# Designing a minibinder for a bacterial Ig-like domain-containing protein

Target, a bacterial Ig-like domain-containing protein from Bacteroidales: MLETYINSLDIRMELEDSIFSMYPDTLHMNIINNSDYKLLTGSRYSMKYFESGIWKSISQLENTIWADVEIPVDPQSSRGSDAILFIRNLKPGRYRIEKEFSIVIPTIKRSPNNIRITLSDEFILK

Starting binder: MRTIVFNPNAPPGRPTQTIDFALDPDDPELNEEILEFAAETVADALARGKSVTLTVDDDGARVTIR

The two are predicted to dock like this:
Amino acid sequence: MLETYINSLDIRMELEDSIFSMYPDTLHMNIINNSDYKLLTGSRYSMKYFESGIWKSISQLENTIWADVEIPVDPQSSRGSDAILFIRNLKPGRYRIEKEFSIVIPTIKRSPNNIRITLSDEFILK
Amino acid sequence: MRTIVFNPNAPPGRPTQTIDFALDPDDPELNEEILEFAAETVADALARGKSVTLTVDDDGARVTIR
């Protein structure tokens, strides 16, 4: 029996707090994987700042040496993820943190190299 | 590069997902599998009432679900 299999990528990344009145040392995030697929990620993240109607990349993260780790998020599970903020002198405003995940699909060879999902959430620094 | 927007008037969801599908011009069997998965991903998102933007070029596809 071939069931109609609906490919659900109900995958989210959510910050525990989205409004900060002081510069935080760490952003605490939850990765919620309500899909049937294993996700792989690392320590790397990127951030953008909203200014003048556009999202601008924060280039200070480009020179960061990221730990070479592989972090799985199992199917139908949640995992906490902390982003240590290395960035100095962030101005008040609206930010978006972004993190890339590889999706492991057993029936597609090399899927972690070819299928990637970017998850994001926003926060405000007052 | 070609861009198609499905269900453009749906309110944006949070969080937004972006899925990148990289194609290998030397491996058409792999590309067929990847594109079939991408089509299923789009269909699933539309069934859930989401807005979907699909951008396609020779190197791959990008699906943004809102």

Every structure and effect described here is computed rather than measured, resting on a prediction model's assessment of the interface.

## The binder's second strand and helix

What does p.Asp20Glu + p.Ala22Gln + p.Glu33Asn + p.Asp44Gln, spread over the second strand and the helix, do to the starting design?

Result: Predicted affinity decreases sharply. Binder Glu33 originally rests against target Ile108, while Asp20 and Asp44 only graze the target. The variant cannot be placed reliably, and no single substitution can be blamed.

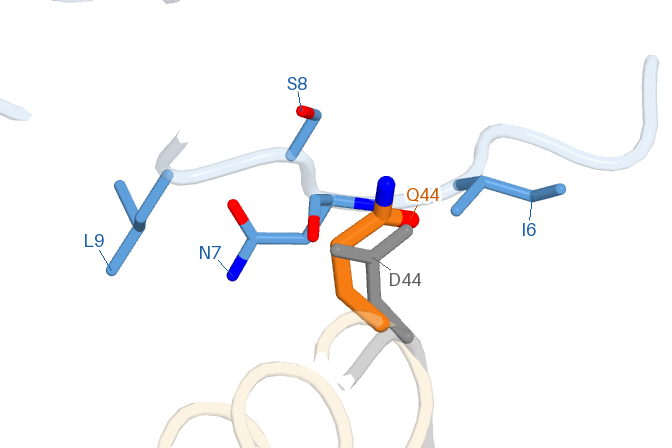
p.Asp44Gln on the earlier pose, with the old side chain gray, the new one orange, and target Ile6, Asn7, Ser8 and Leu9 blue. Only one of the repeated predictions is pictured each time, with dashes for its possible hydrogen bonds; some don't hold up in repeat predictions, and the text doesn't count them.

How does a single strand substitution, p.Asp20Ser, fare?

Result: This variant is expected to be a much weaker binder, with no dependable binding arrangement. The aspartate's charge may complement nearby target Arg116, but their faint contact does not explain so large an effect.

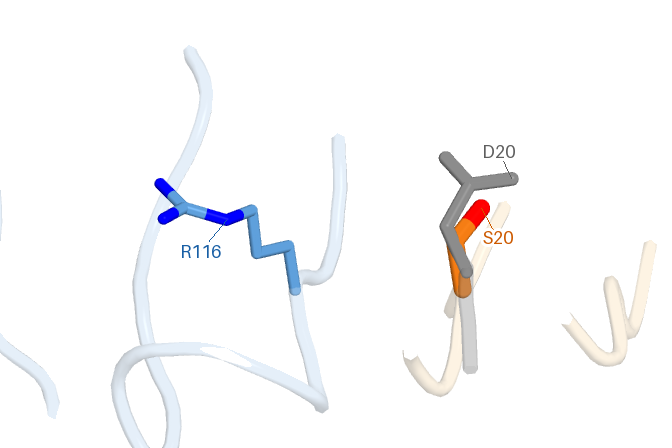
p.Asp20Ser on the earlier pose, beside target Arg116.

What about p.Thr41Lys in the helix?

Result: Predicted affinity decreases greatly, so the starting design remains the baseline. Binder Thr41 brushes target Leu9, whereas the variant's placement is uncertain. A long, charged side chain probably suits this nonpolar neighbor poorly.

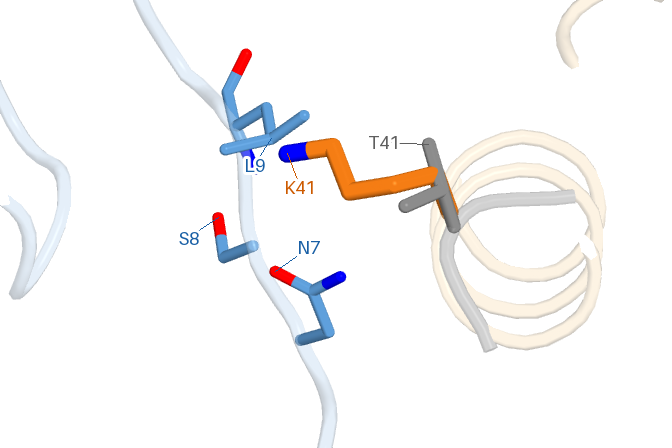
p.Thr41Lys on the earlier pose, near target Asn7, Ser8 and Leu9.

## Along the paired strands

What follows from p.Ala22Asp, toward the end of the second strand?

Result: Predicted affinity increases, and this variant becomes the baseline. Alanine had no consistent contact. Asp22 forms a salt bridge with target Arg116 and lies against target Asn114, hydrogen bonding to it through the backbone. Together these plausibly secure the end of the strand.

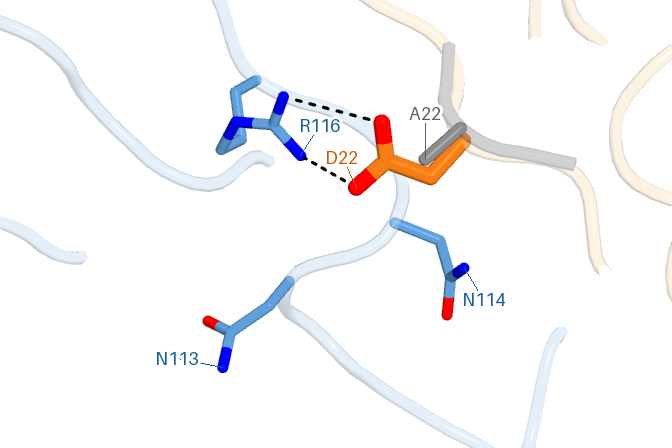
p.Ala22Asp with target Asn113, Asn114 and Arg116.

Earlier in that strand, what does p.Gln17Val do?

Result: The variant is expected to be a stronger binder and is carried forward. Glutamine hydrogen bonded to the backbone of target Leu9 and Ile11 and touched Ile117; valine instead nestles against target Ile11 and Leu119. Binder Thr16 also gains a backbone hydrogen bond with target Ser120. Valine is nonpolar and favors strands, which may help both packing and pairing.

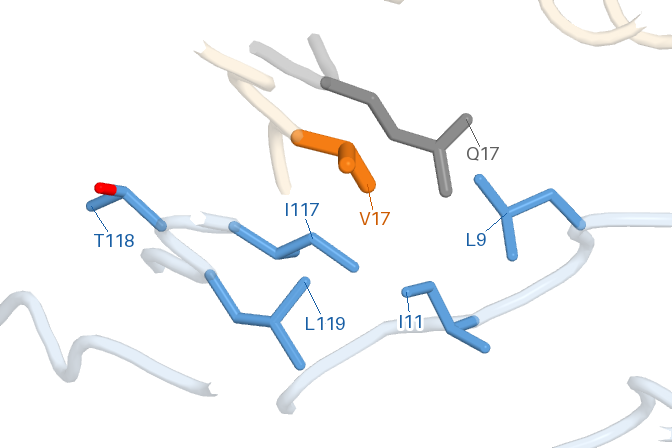
p.Gln17Val among target Leu9, Ile11, Ile117 and Leu119.

## Around the target's isoleucines

How does the design respond to p.Ile34Asn in the helix?

Result: Predicted affinity decreases steeply. Isoleucine sits against target Asn114, while asparagine only skims Asn114 and Ile115. Binder Val17 and Asp22 also lose contacts, suggesting that nonpolar bulk here helps hold the strand in place.

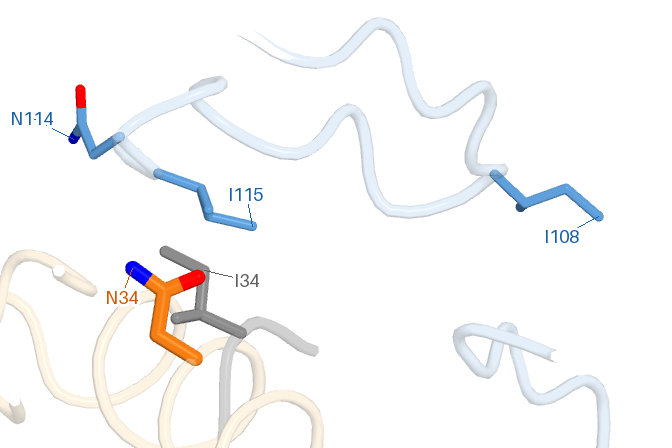
p.Ile34Asn with target Ile108, Asn114 and Ile115.

What happens when p.Ile19Val shortens a side chain in the middle of the strand?

Result: Predicted affinity is essentially unchanged, and the baseline stays. Both branched, nonpolar residues reach target Ile117. A new hydrogen bond from binder Asp44 to target Ser8 brings no evident benefit.

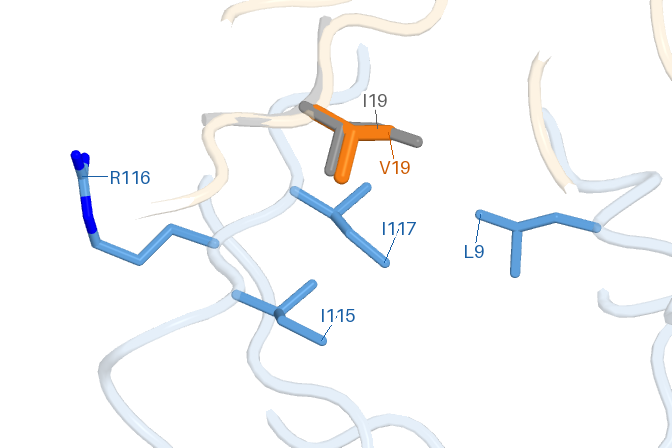
p.Ile19Val near target Leu9, Ile115 and Ile117.

And when p.Glu33Ala removes a charge from the helix?

Result: The variant is expected to bind about as well and is not kept. Alanine still meets target Ile108, so the carboxylate seems dispensable. Binder Asp24 gains a salt bridge with target Arg110 and binder Phe37 reaches Ile108, but binder Val17 leaves target Ile11.

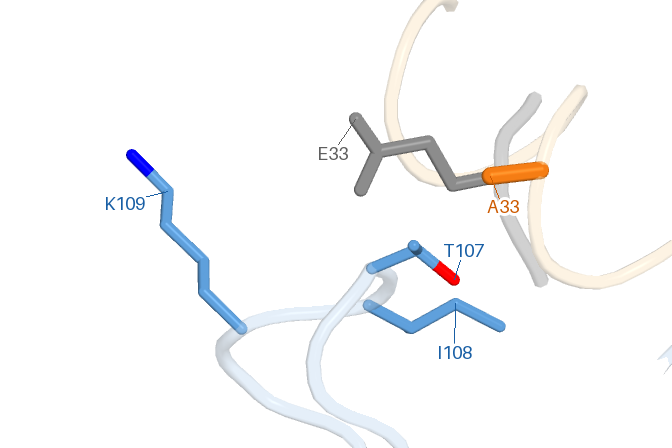
p.Glu33Ala beside target Thr107, Ile108 and Lys109.

What comes of p.Ile19Val + p.Asp22Ala + p.Glu33Ala + p.Thr64Val, which also alters the fourth strand?

Result: Predicted affinity increases, and all four substitutions enter the baseline. Binder Val19 and Ala33 retain their target partners, Ile117 and Ile108. Ala22 gives up the salt bridge to target Arg116 but keeps the backbone bonds to Asn114, and Val64 has no lasting target contact. Binder Asp24 again pairs with target Arg110, and binder Phe37 with target Ile108. Those gains also accompanied the neutral p.Glu33Ala, so the contacts do not settle why the combination helps.

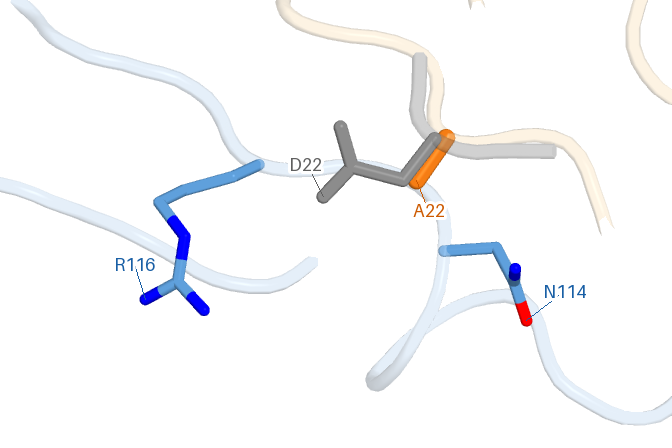
p.Asp22Ala with target Asn114 and Arg116.

What is the effect of exchanging one ring for another in the helix, with p.Phe37His?

Result: The variant is expected to be a far weaker binder. Phenylalanine spans target Leu9, Tyr37, Ile105, Ile108 and Ile115. With histidine, the binder docks differently, and the new ring hydrogen bonds to the backbone of target Arg110. The smaller, more polar ring apparently cannot anchor the helix on this hydrophobic patch.

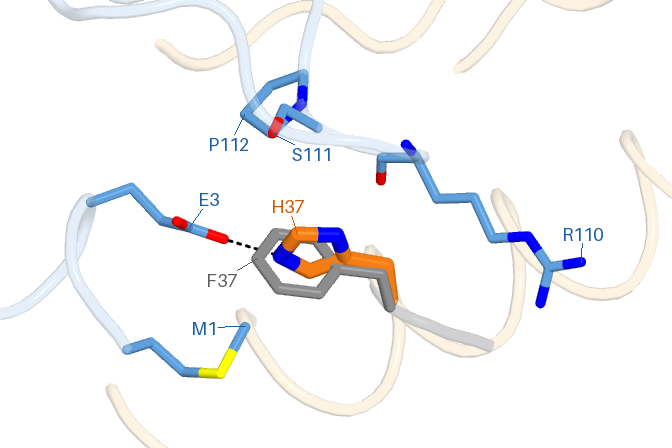
p.Phe37His with the old binder overlaid on the new pose, near target Arg110, Ser111 and Pro112.

## The flanks of the hydrophobic patch

Back at the strand's end, how does p.Ala22Gln compare?

Result: Predicted affinity holds steady, and alanine stays. Glutamine makes the same contacts with target Asn114. The hydrogen bonds use the binder's backbone, which probably explains the tolerance.

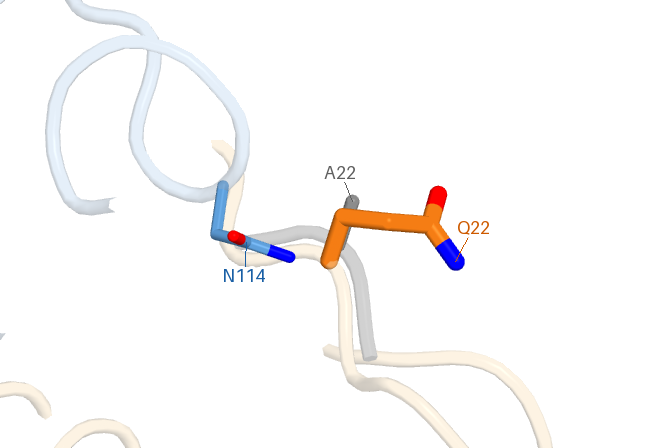
p.Ala22Gln beside target Asn114.

What does p.Thr41Val do by replacing a hydroxyl with a methyl group in the helix?

Result: Expected binding is about the same, and threonine is retained. Valine sits more snugly against target Leu9, while binder Asp44 loses its packing against target Ser8. Given the lysine result, this position seems to suit compact, uncharged residues.

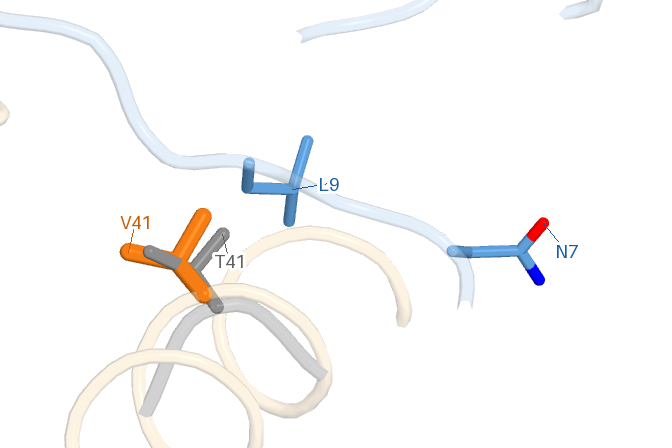
p.Thr41Val with target Asn7 and Leu9.

How does p.Val19Ile + p.Phe21Tyr + p.Ala22His + p.Asp24Asn, in the strand and the following loop, turn out?

Result: Predicted affinity is little changed, so the baseline stands. The three strand positions keep their respective contacts with target Ile117, Ile115 and Asn114. Binder Asn24 lacks the salt bridge to target Arg110, which appears nonessential in this combination.

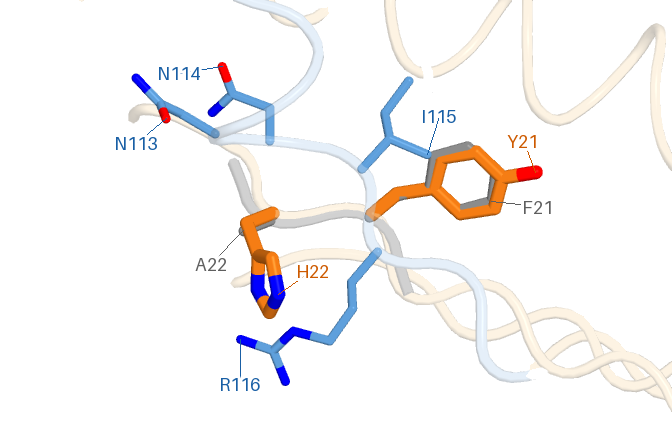
p.Ala22His and p.Phe21Tyr along target Asn113, Asn114, Ile115 and Arg116.

What about p.Val19Lys + p.Phe21Tyr + p.Leu30Ile + p.Asp44Glu, across strand and helix?

Result: A much weaker binder is expected, and no reliable complex emerges. In the baseline, binder Val19 and Phe21 cover target Ile117 and Ile115, and binder Asp44 hydrogen bonds to the backbone of target Leu9. Lysine's charge against Ile117 is a plausible cause, but its effect is not isolated.

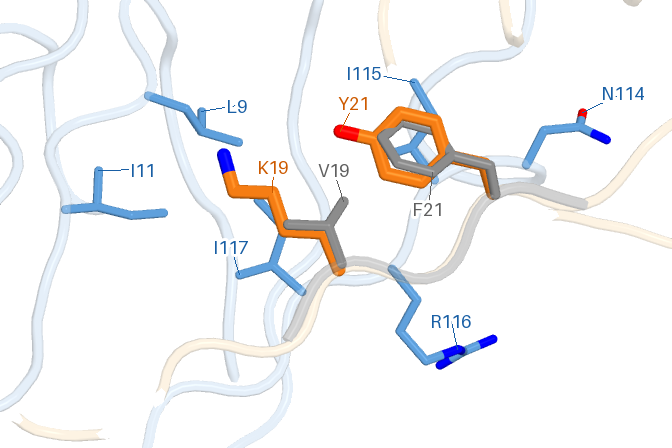
p.Val19Lys and p.Phe21Tyr on the earlier pose, near target Leu9, Ile11, Ile115 and Ile117.

## The starts of the strand and helix

What happens with p.Val17Ser, near the beginning of the second strand?

Result: Predicted affinity decreases substantially. Valine leans on target Leu119, whereas the serine variant finds no convincing placement. Serine is probably too short for glutamine's earlier hydrogen bonds and too polar to pack as valine does.

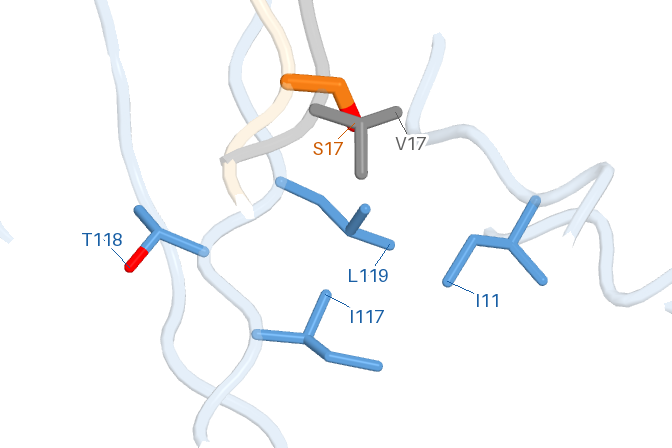
p.Val17Ser on the earlier pose, with target Ile11, Ile117 and Leu119.

Next door, what does p.Thr16Arg change?

Result: Predicted affinity stays level, and the substitution is set aside. Backbone pairing with target Ser120 survives. The arginine approaches the like-charged target Arg96, and binder Phe37 loses touch with target Ile115, without a clear net cost.

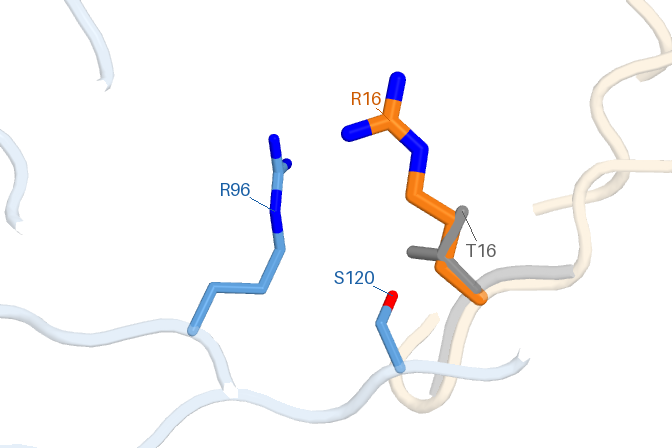
p.Thr16Arg with target Arg96 and Ser120.

How does p.Leu30Trp, early in the helix, fare?

Result: The variant is expected to be a weaker binder and is not adopted. Leucine makes only glancing contact, while tryptophan presses against target Ile108, Arg110, Asn114 and Ile115. However, binder Phe37 loses target Ile108 and Ile115, and binder Ile34 shifts from target Asn114 to Ile115. The bulky ring seems to gain its contacts at the expense of more useful ones.

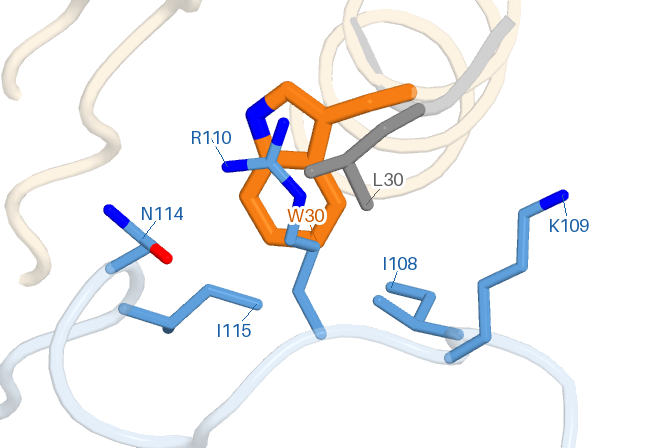
p.Leu30Trp among target Ile108, Arg110, Asn114 and Ile115.

## The interface as a whole

The best design is p.Gln17Val + p.Ile19Val + p.Glu33Ala + p.Thr64Val, with position 22 back at its original alanine. It is expected to be a far stronger binder than the starting design.

Final sequence: MRTIVFNPNAPPGRPTVTVDFALDPDDPELNEAILEFAAETVADALARGKSVTLTVDDDGARVVIR

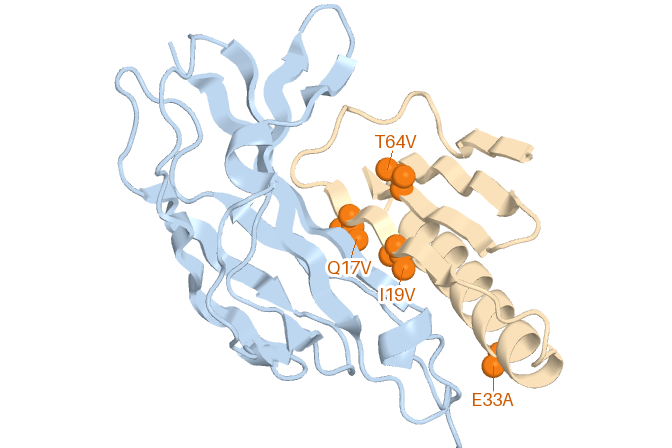
The final complex, with the target pale blue, the binder pale orange and side chains that differ from the start as orange spheres.

The predictions favor a binder strand whose backbone, at positions 16, 18, 20 and 22, pairs with target Ser120, Thr118, Arg116 and Asn114. The intervening binder side chains cover nonpolar target residues: valine at 17 on Leu119, valine or isoleucine at 19 on Ile117, and an aromatic ring at 21 on Ile115. In the binder's helix, they favor Phe37 on the hydrophobic patch, supported by Ile34, with a compact, uncharged residue at 41.

Charged pairs line the modelled rim, where binder Arg14 meets target Asp121, binder Asp24 and Asp27 meet target Arg110, and binder Arg48 meets target Asp10, though none is tested alone. Binder Asp20 appears worth keeping, while positions 16, 22 and 33 accept some variety. The predictions disfavor serine at 17 or 20, asparagine at 34, histidine at 37, lysine at 41 and possibly 19, and a residue as bulky as tryptophan at 30.